Side-chain substitutions at the interface of a nanobody and a CRM domain-containing protein

The starting design is a 126-residue nanobody that lays its CDR3 along the loops of a CRM domain-containing protein from Lachnospiraceae. All structures and outcomes described here are computed from models of the interface, not measured.

Target sequence: MKSYIADSKMRARIRSAAQSIDPVLSIGKNALTPEFTHSVEEYMEKHEIMKINVLKNCDEDLRELGNTIAERSNTELVQIIGRKIVLYKPAKEEKNRAF

Starting design: QVQLVESGGGLVQAGGSLRLSCAASGRSISKDDVGWYRQAPGKQRELVAAIDNEGITYYGDFVKGRFTISRGNAKNTVYLQMNSLSVEDTAVYYCAAARVGGEYGGPLPEEDYAYWGQGTQVTVSS

Backbone model:
């Protein structure tokens, strides 16, 4: 229901930070599995921003793919740039949040 | 967070052999696509060998059966066995890895690897 992202200034800061982040996972054909979701969740336990590379053989609609990944991993889709999906999830402890 | 460290490089006579190792830390790369690349001075970086998350291997045309990529038993180390080396094999050798959900069906394009090691020098003397 409520977004993790409070306002447009916060979203802009997240998008700016994402520019310098390299993708840490790639997604190919038939990739939407519980194992993939776990990999996203595991990474987001220690990081607030994640970038996912969508390989050329993946013909999925990237917005639908990004929304599905975000929903399953309890993250928020921040943007899609080319074939990259950017996700956000705040750190559990407010004192550890960069945004 | 994955860190890749190459080792096993050095100076070797033409016709000799070397075994390069790529050790990963931070997480397991047993389900990653892993590649070995090389770059000689003044040349573009080129694929030497790759092994996908299913264990399928791929080799650059110049390899001609001389090199073999493999995973170690624990699967957090990837090897490149290099036999019958020649001067043309002199280069810095890099290990690269990417976690791929699903499948790709070939060696990953160079730009799709997420993590790269610092490289290890291989020098083949005539």
């Amino acid at each position: 229901m409520k977004s993790y992202i409070a306002d447009s200034k916060m979203r802009a800061r997240i998008r700016s930070a994402a520019q310098s982040i390299d993708p840490v996972l790639s997604i190919g054909k038939n990739a939407l599995t519980p194992e993939f979701t776990h990999s996203v969740e595991e990474y987001m336990e220690k990081h607030e921003i994640m970038k996912i590379n969508v390989l050329k053989n993946c013909d999925e609609d990237l917005r639908e793919l990004g929304n599905t990944i975000a929903e399953r991993s309890n993250t928020e889709l921040v943007q899609i740039i080319g074939r990259k999906i950017v996700l956000y999830k705040p750190a559990k402890e407010e004192k550890n949040r960069a945004f | 967070q994955v860190q890749l460290v190459e080792s096993g490089g050095g100076l070797v006579q033409a016709g000799g052999s070397l075994r390069l190792s790529c050790a990963a830390s931070g997480r397991s790369i047993s389900k990653d696509d892993v590649g070995w690349y090389r770059q000689a001075p003044g040349k573009q970086r080129e694929l030497v060998a790759a092994i996908d998350n299913e264990g399928i291997t791929y080799y650059g045309d110049f390899v001609k059966g001389r090199f073999t990529i493999s995973r170690g038993n624990a699967k957090n180390t990837v090897y490149l066995q290099m036999n019958s080396l020649s001067v043309e094999d002199t280069a810095v050798y890099y290990c690269a890895a990417a976690r791929v959900g699903g499948e790709y069906g070939g060696p990953l394009p160079e730009e799709d690897y997420a993590y790269w090691g610092q490289g290890t020098q291989v020098t083949v003397s005539s």

Residues are numbered sequentially along each chain, not by an antibody scheme. The binder's R99, G101 and E103 pair backbone to backbone with the target's S26, G28 and K29. Binder residues V100, Y104, L108 and D112 gather around target L55, and K31 in CDR1 forms a salt bridge with target E35. Each step makes one substitution in the template, meaning the best design so far, and is compared with it.

The first step changes G to Y at position 102, a CDR3 glycine that only grazes target K29, N30 and A31. From the prediction, it seems that the variant binds less strongly than the template. It has no reliable placement on the target, perhaps because the loop needs glycine's small size or flexibility here.

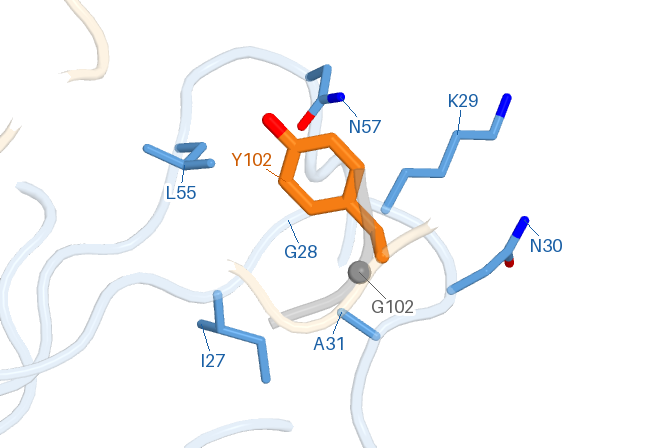
G to Y at position 102, with the old side chain gray, the new one orange and target residues, including K29, N30 and A31, blue. In every panel, a dashed line is a polar contact in that particular model; the text goes by what most predictions agree on, which may be fewer bonds.

The next substitution is R to P at position 99, where arginine rests on target L25 and bonds to the S26 backbone. The binder with proline is a weaker predicted hit than the template. Its pose is uncertain, but proline lacks an amide hydrogen and restricts the chain, which may disturb the backbone pairing.

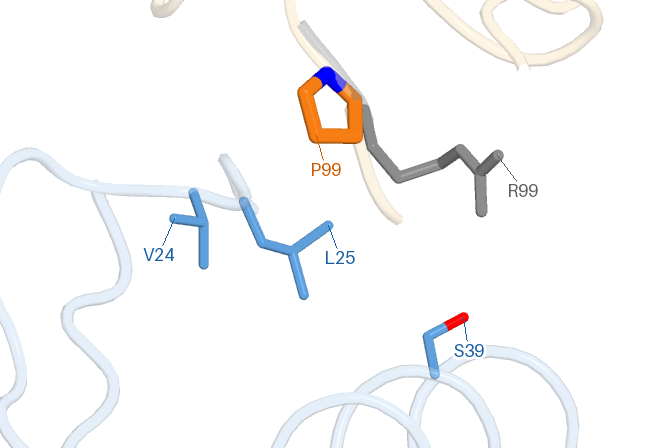
R to P at position 99, with target V24, L25 and S39.

V to Y at position 100 enlarges a residue lying against target L55. The computed outcome is a less stable complex. No dependable pose emerges, and the ring may be too bulky for this spot.

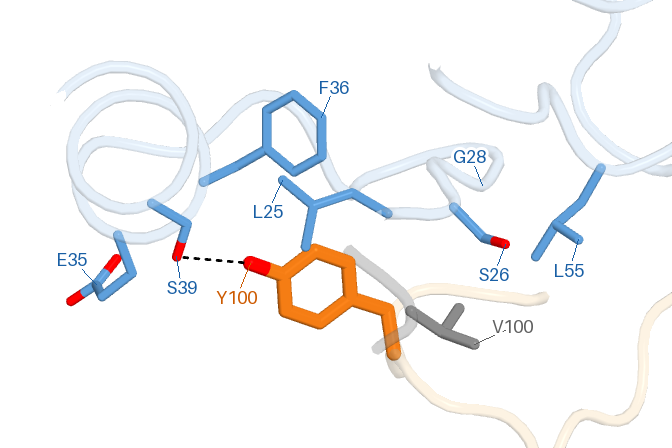
V to Y at position 100, with target L25, F36 and L55.

R to M at position 99 again replaces the arginine on target L25. This variant appears, in the model, to bind less strongly. Its contacts cannot be assigned, but methionine leaves the backbone chemistry intact, suggesting that arginine's side chain matters in itself.

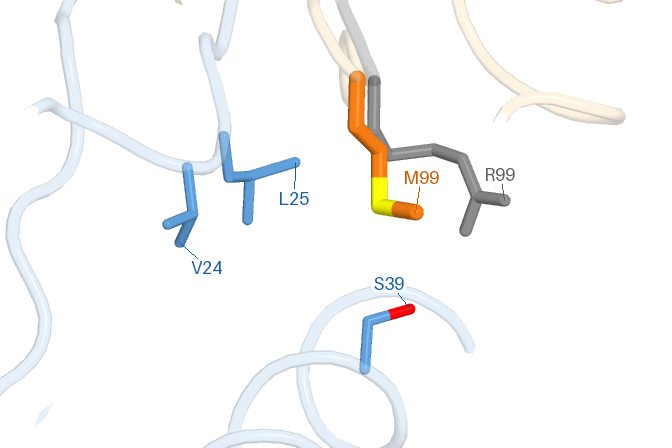
R to M at position 99, with target V24, L25 and S39.

G to L at position 101 adds a side chain where glycine bonds to the backbone of target S26 and G28. This binder is predicted to be a comparable hit, and the template stays. Leucine keeps both bonds and reaches target L25 and F36, a gain possibly offset by binder V100 losing contact with target L55.

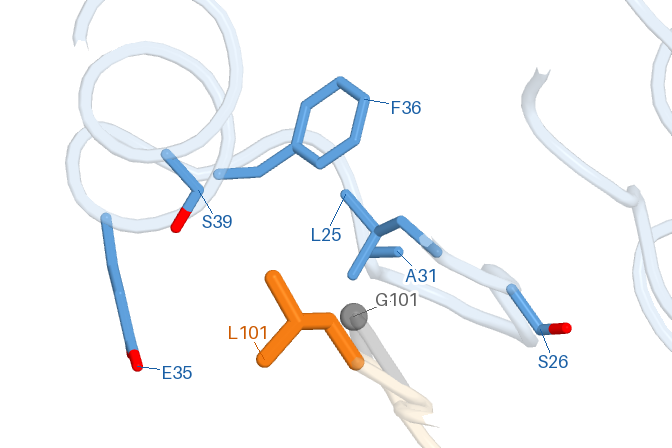
G to L at position 101, with target L25, S26 and F36.

Y to K at position 104 replaces a ring that leans on target L55 and N57. The substitution is predicted to destabilize the complex. The variant finds no clear pose, and a flexible, charged lysine probably covers L55 poorly.

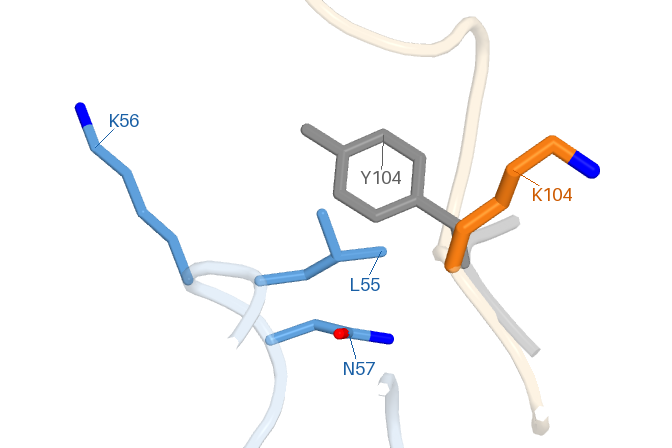
Y to K at position 104, with target L55, K56 and N57.

D to R at position 32 reverses the charge of a CDR1 residue with no consistent target contact. Predicted binding is weaker than the template's. The placement is unreliable, and the contacts do not explain the loss.

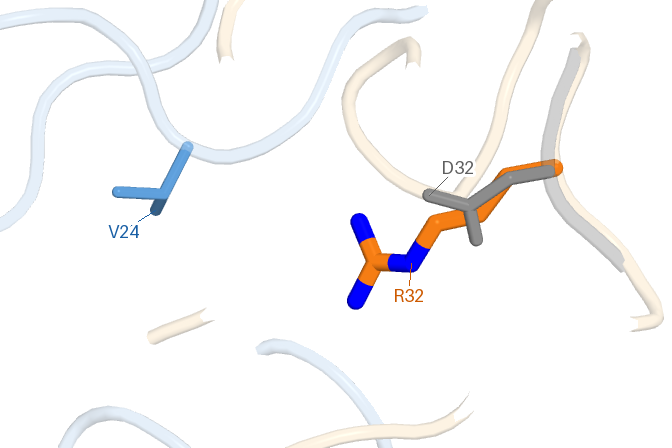
D to R at position 32, laid onto the template's pose, with target V24.

A to F at position 114 replaces a CDR3 alanine that just brushes target P23. The binder with phenylalanine is a stronger predicted hit and becomes the template. The ring meets target P23, V24, L25, S26 and N53, likely burying surface beyond alanine's reach.

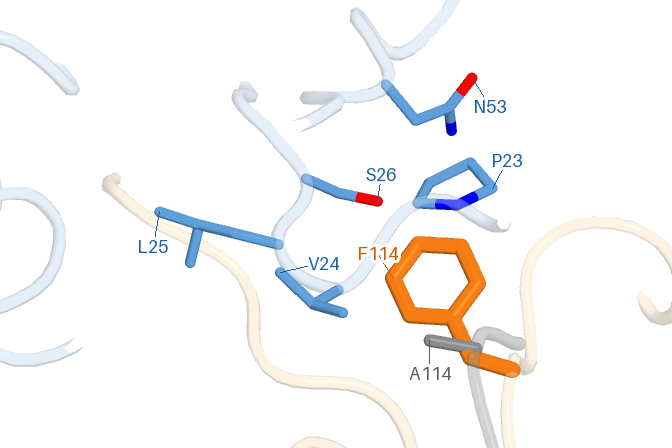
A to F at position 114, with target P23 to S26 and N53.

On this template, R to L at position 99 puts a branched hydrophobe where arginine meets target L25 and S26. The modelled outcome is a destabilized complex. Both contacts survive, although binder Q1 leaves target Y43. Proline, methionine and leucine all remove a positive charge, which may be useful near target E35.

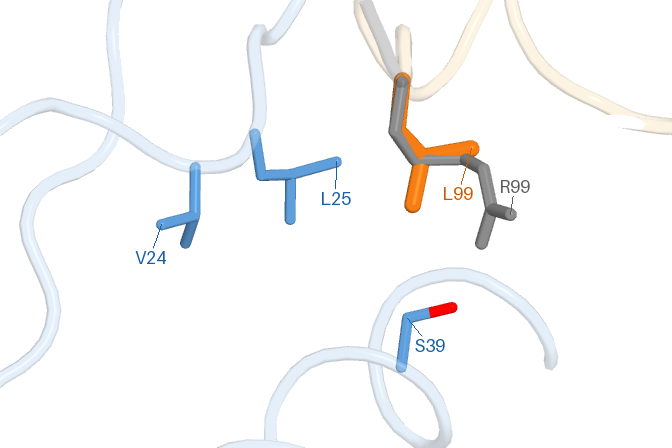
R to L at position 99, with target V24, L25 and S39.

L to I at position 108 moves the branch point of a side chain resting on target L55. The variant is expected to bind less strongly. Isoleucine hardly reaches L55, so shape seems to matter as well as hydrophobicity.

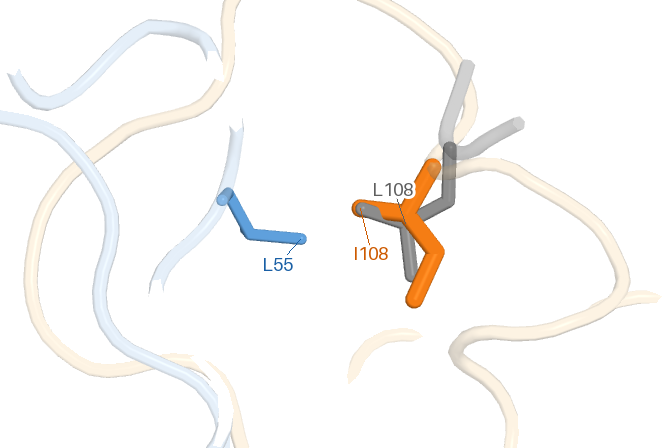
L to I at position 108, with target L55.

A to Q at position 98 lengthens a CDR3 residue that makes no lasting target contact. This binder is a far stronger predicted hit and becomes the template, retaining F114. Glutamine hydrogen-bonds to target S26 and the P23 backbone. Binder Y115 also bonds to that backbone and meets target D22, while F114 trades target V24 and L25 for K84, and binder Q1 leaves target Y43. The new bonds plausibly anchor both ends of CDR3.

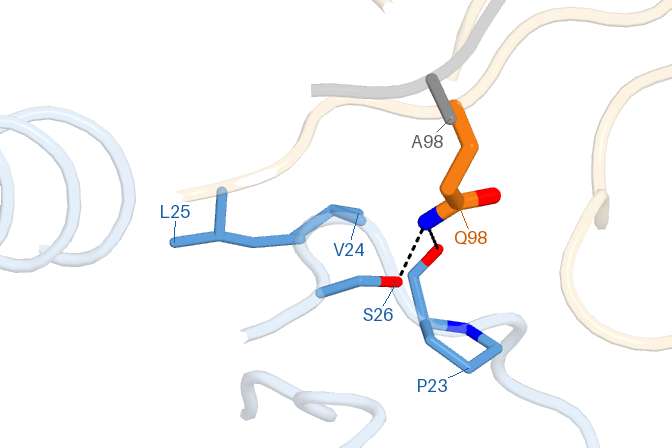
A to Q at position 98, with target P23 to S26.

F to L at position 114 removes the ring now set against target P23, N53 and K84. The predicted outcome is a greatly destabilized complex. Leucine contacts only target D22, binder Q98 and Y115 lose their bonds to the P23 backbone, and Y115 leaves D22. The ring therefore seems to support its neighbours.

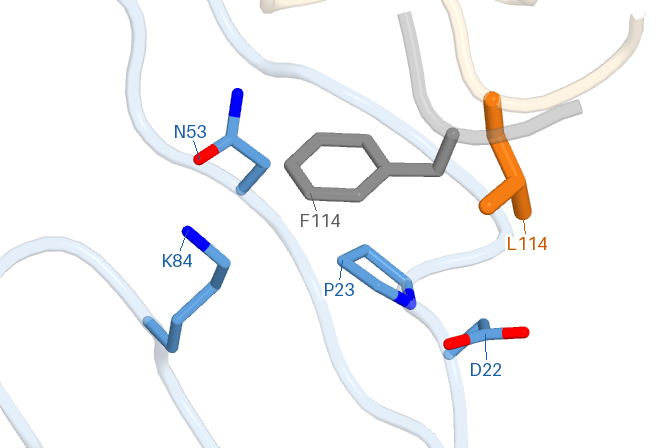
F to L at position 114, with target D22, P23, N53 and K84.

G to F at position 101 returns to the glycine paired with target S26 and G28. The prediction suggests stronger binding, and F101 joins Q98 and F114 in the template. The backbone pairing holds and the ring lies against target L25 and the helical residues E35, F36 and S39, though binder Y104 loses a backbone hydrogen bond to target N57. Broader coverage of the helix may explain the difference from leucine, which was, however, tested on an earlier template.

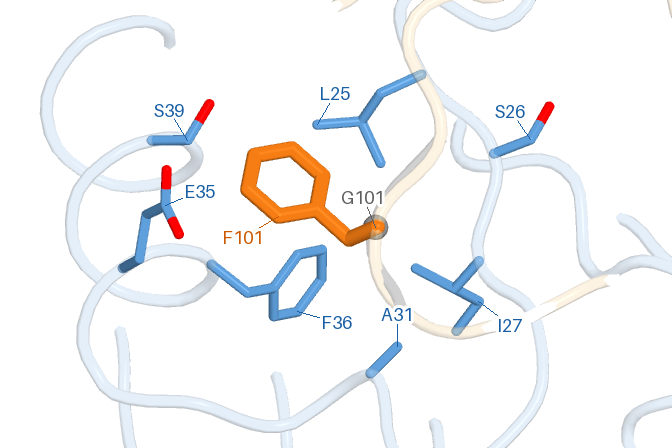
G to F at position 101, with target L25, E35, F36 and S39.

With F101 present, F to L at position 114 is repeated, the ring here touching target D22, P23, N53 and K84. The binder with leucine is a far weaker predicted hit. Of those contacts only D22 remains, and binder Q98 and Y115 again lose their bonds to target P23, reinforcing the idea that the ring organizes this region.

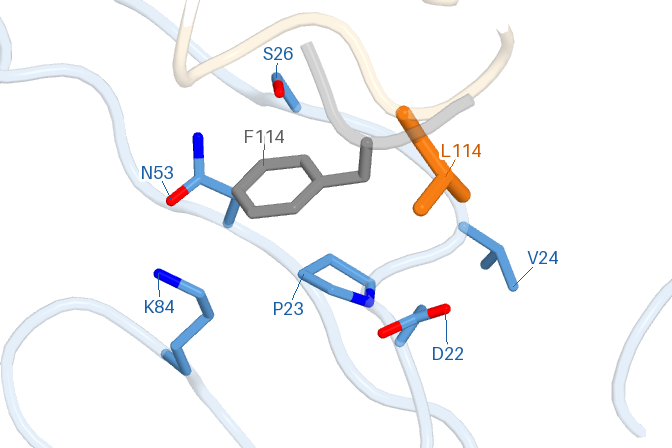
F to L at position 114, with target D22, P23, S26, N53 and K84.

E to D at position 103 shortens a residue whose backbone bonds to target K29 and N57. The computed stability is essentially unchanged, and the template keeps glutamate. Both bonds persist, presumably because neither depends on side-chain length.

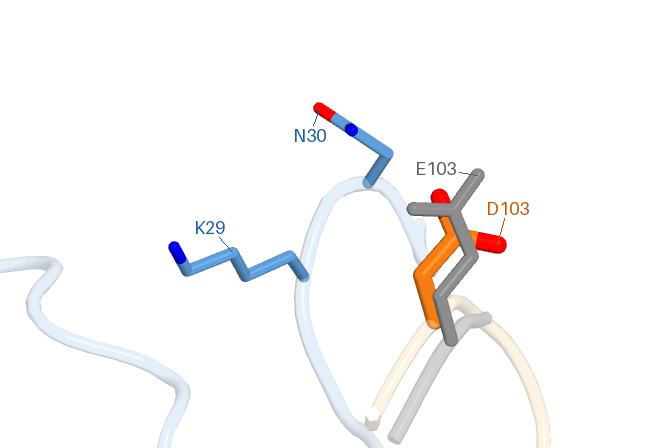
E to D at position 103, with target K29 and N30.

D to T at position 112 replaces an aspartate that hydrogen-bonds to target N53 and sits against L55. In the model, the variant seems to bind less strongly. Threonine only skims target S26, N53 and L55, binder Q98 loses both hydrogen bonds, and binder F114 leaves N53. New contacts from binder Q98 to target L25 and from the Y104 backbone to target N57 apparently do not compensate.

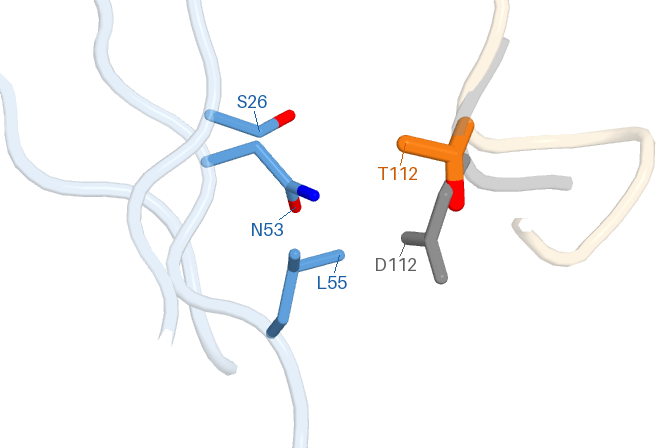
D to T at position 112, with target S26, N53 and L55.

The best design overall carries A to Q at position 98, G to F at position 101 and A to F at position 114. Its interface is modelled with confidence, and its predicted binding is far better than that of the start.

Final design: QVQLVESGGGLVQAGGSLRLSCAASGRSISKDDVGWYRQAPGKQRELVAAIDNEGITYYGDFVKGRFTISRGNAKNTVYLQMNSLSVEDTAVYYCAAQRVFGEYGGPLPEEDYFYWGQGTQVTVSS

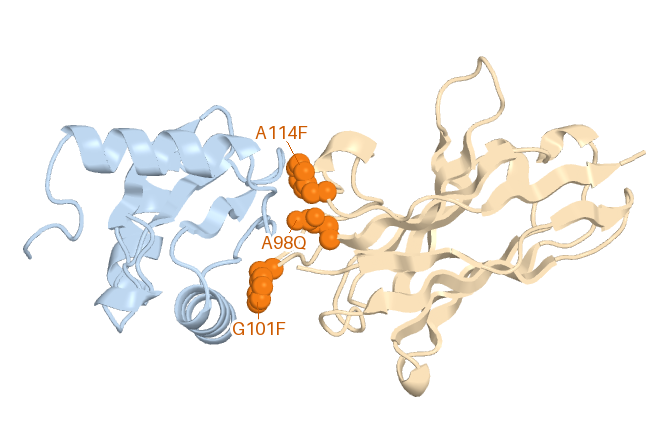
The whole final complex, with the target pale blue, the binder pale orange and the side chains that differ from the start as orange spheres.

Against this target, the predictions favor a CDR3 that pairs its backbone with target S26, G28 and K29 and adds well-fitted side chains around that pairing. On the binder, these are glutamine at 98 to bond with target P23 and S26, phenylalanine at 101 to cover target L25 and the helix, and phenylalanine at 114, beside Y115, to lie on target P23. They also favor keeping binder Y104, L108 and D112 around target L55, and the charges of binder K31 and R99, which both form salt bridges with target E35 in the final model, as binder E111 does with target K56. Either acidic residue serves at 103. The predictions argue against tyrosine at 100 or 102, arginine at 32, nonpolar replacements at 99, loss of the ring at 104 or 114, and even the modest changes to isoleucine at 108 or threonine at 112.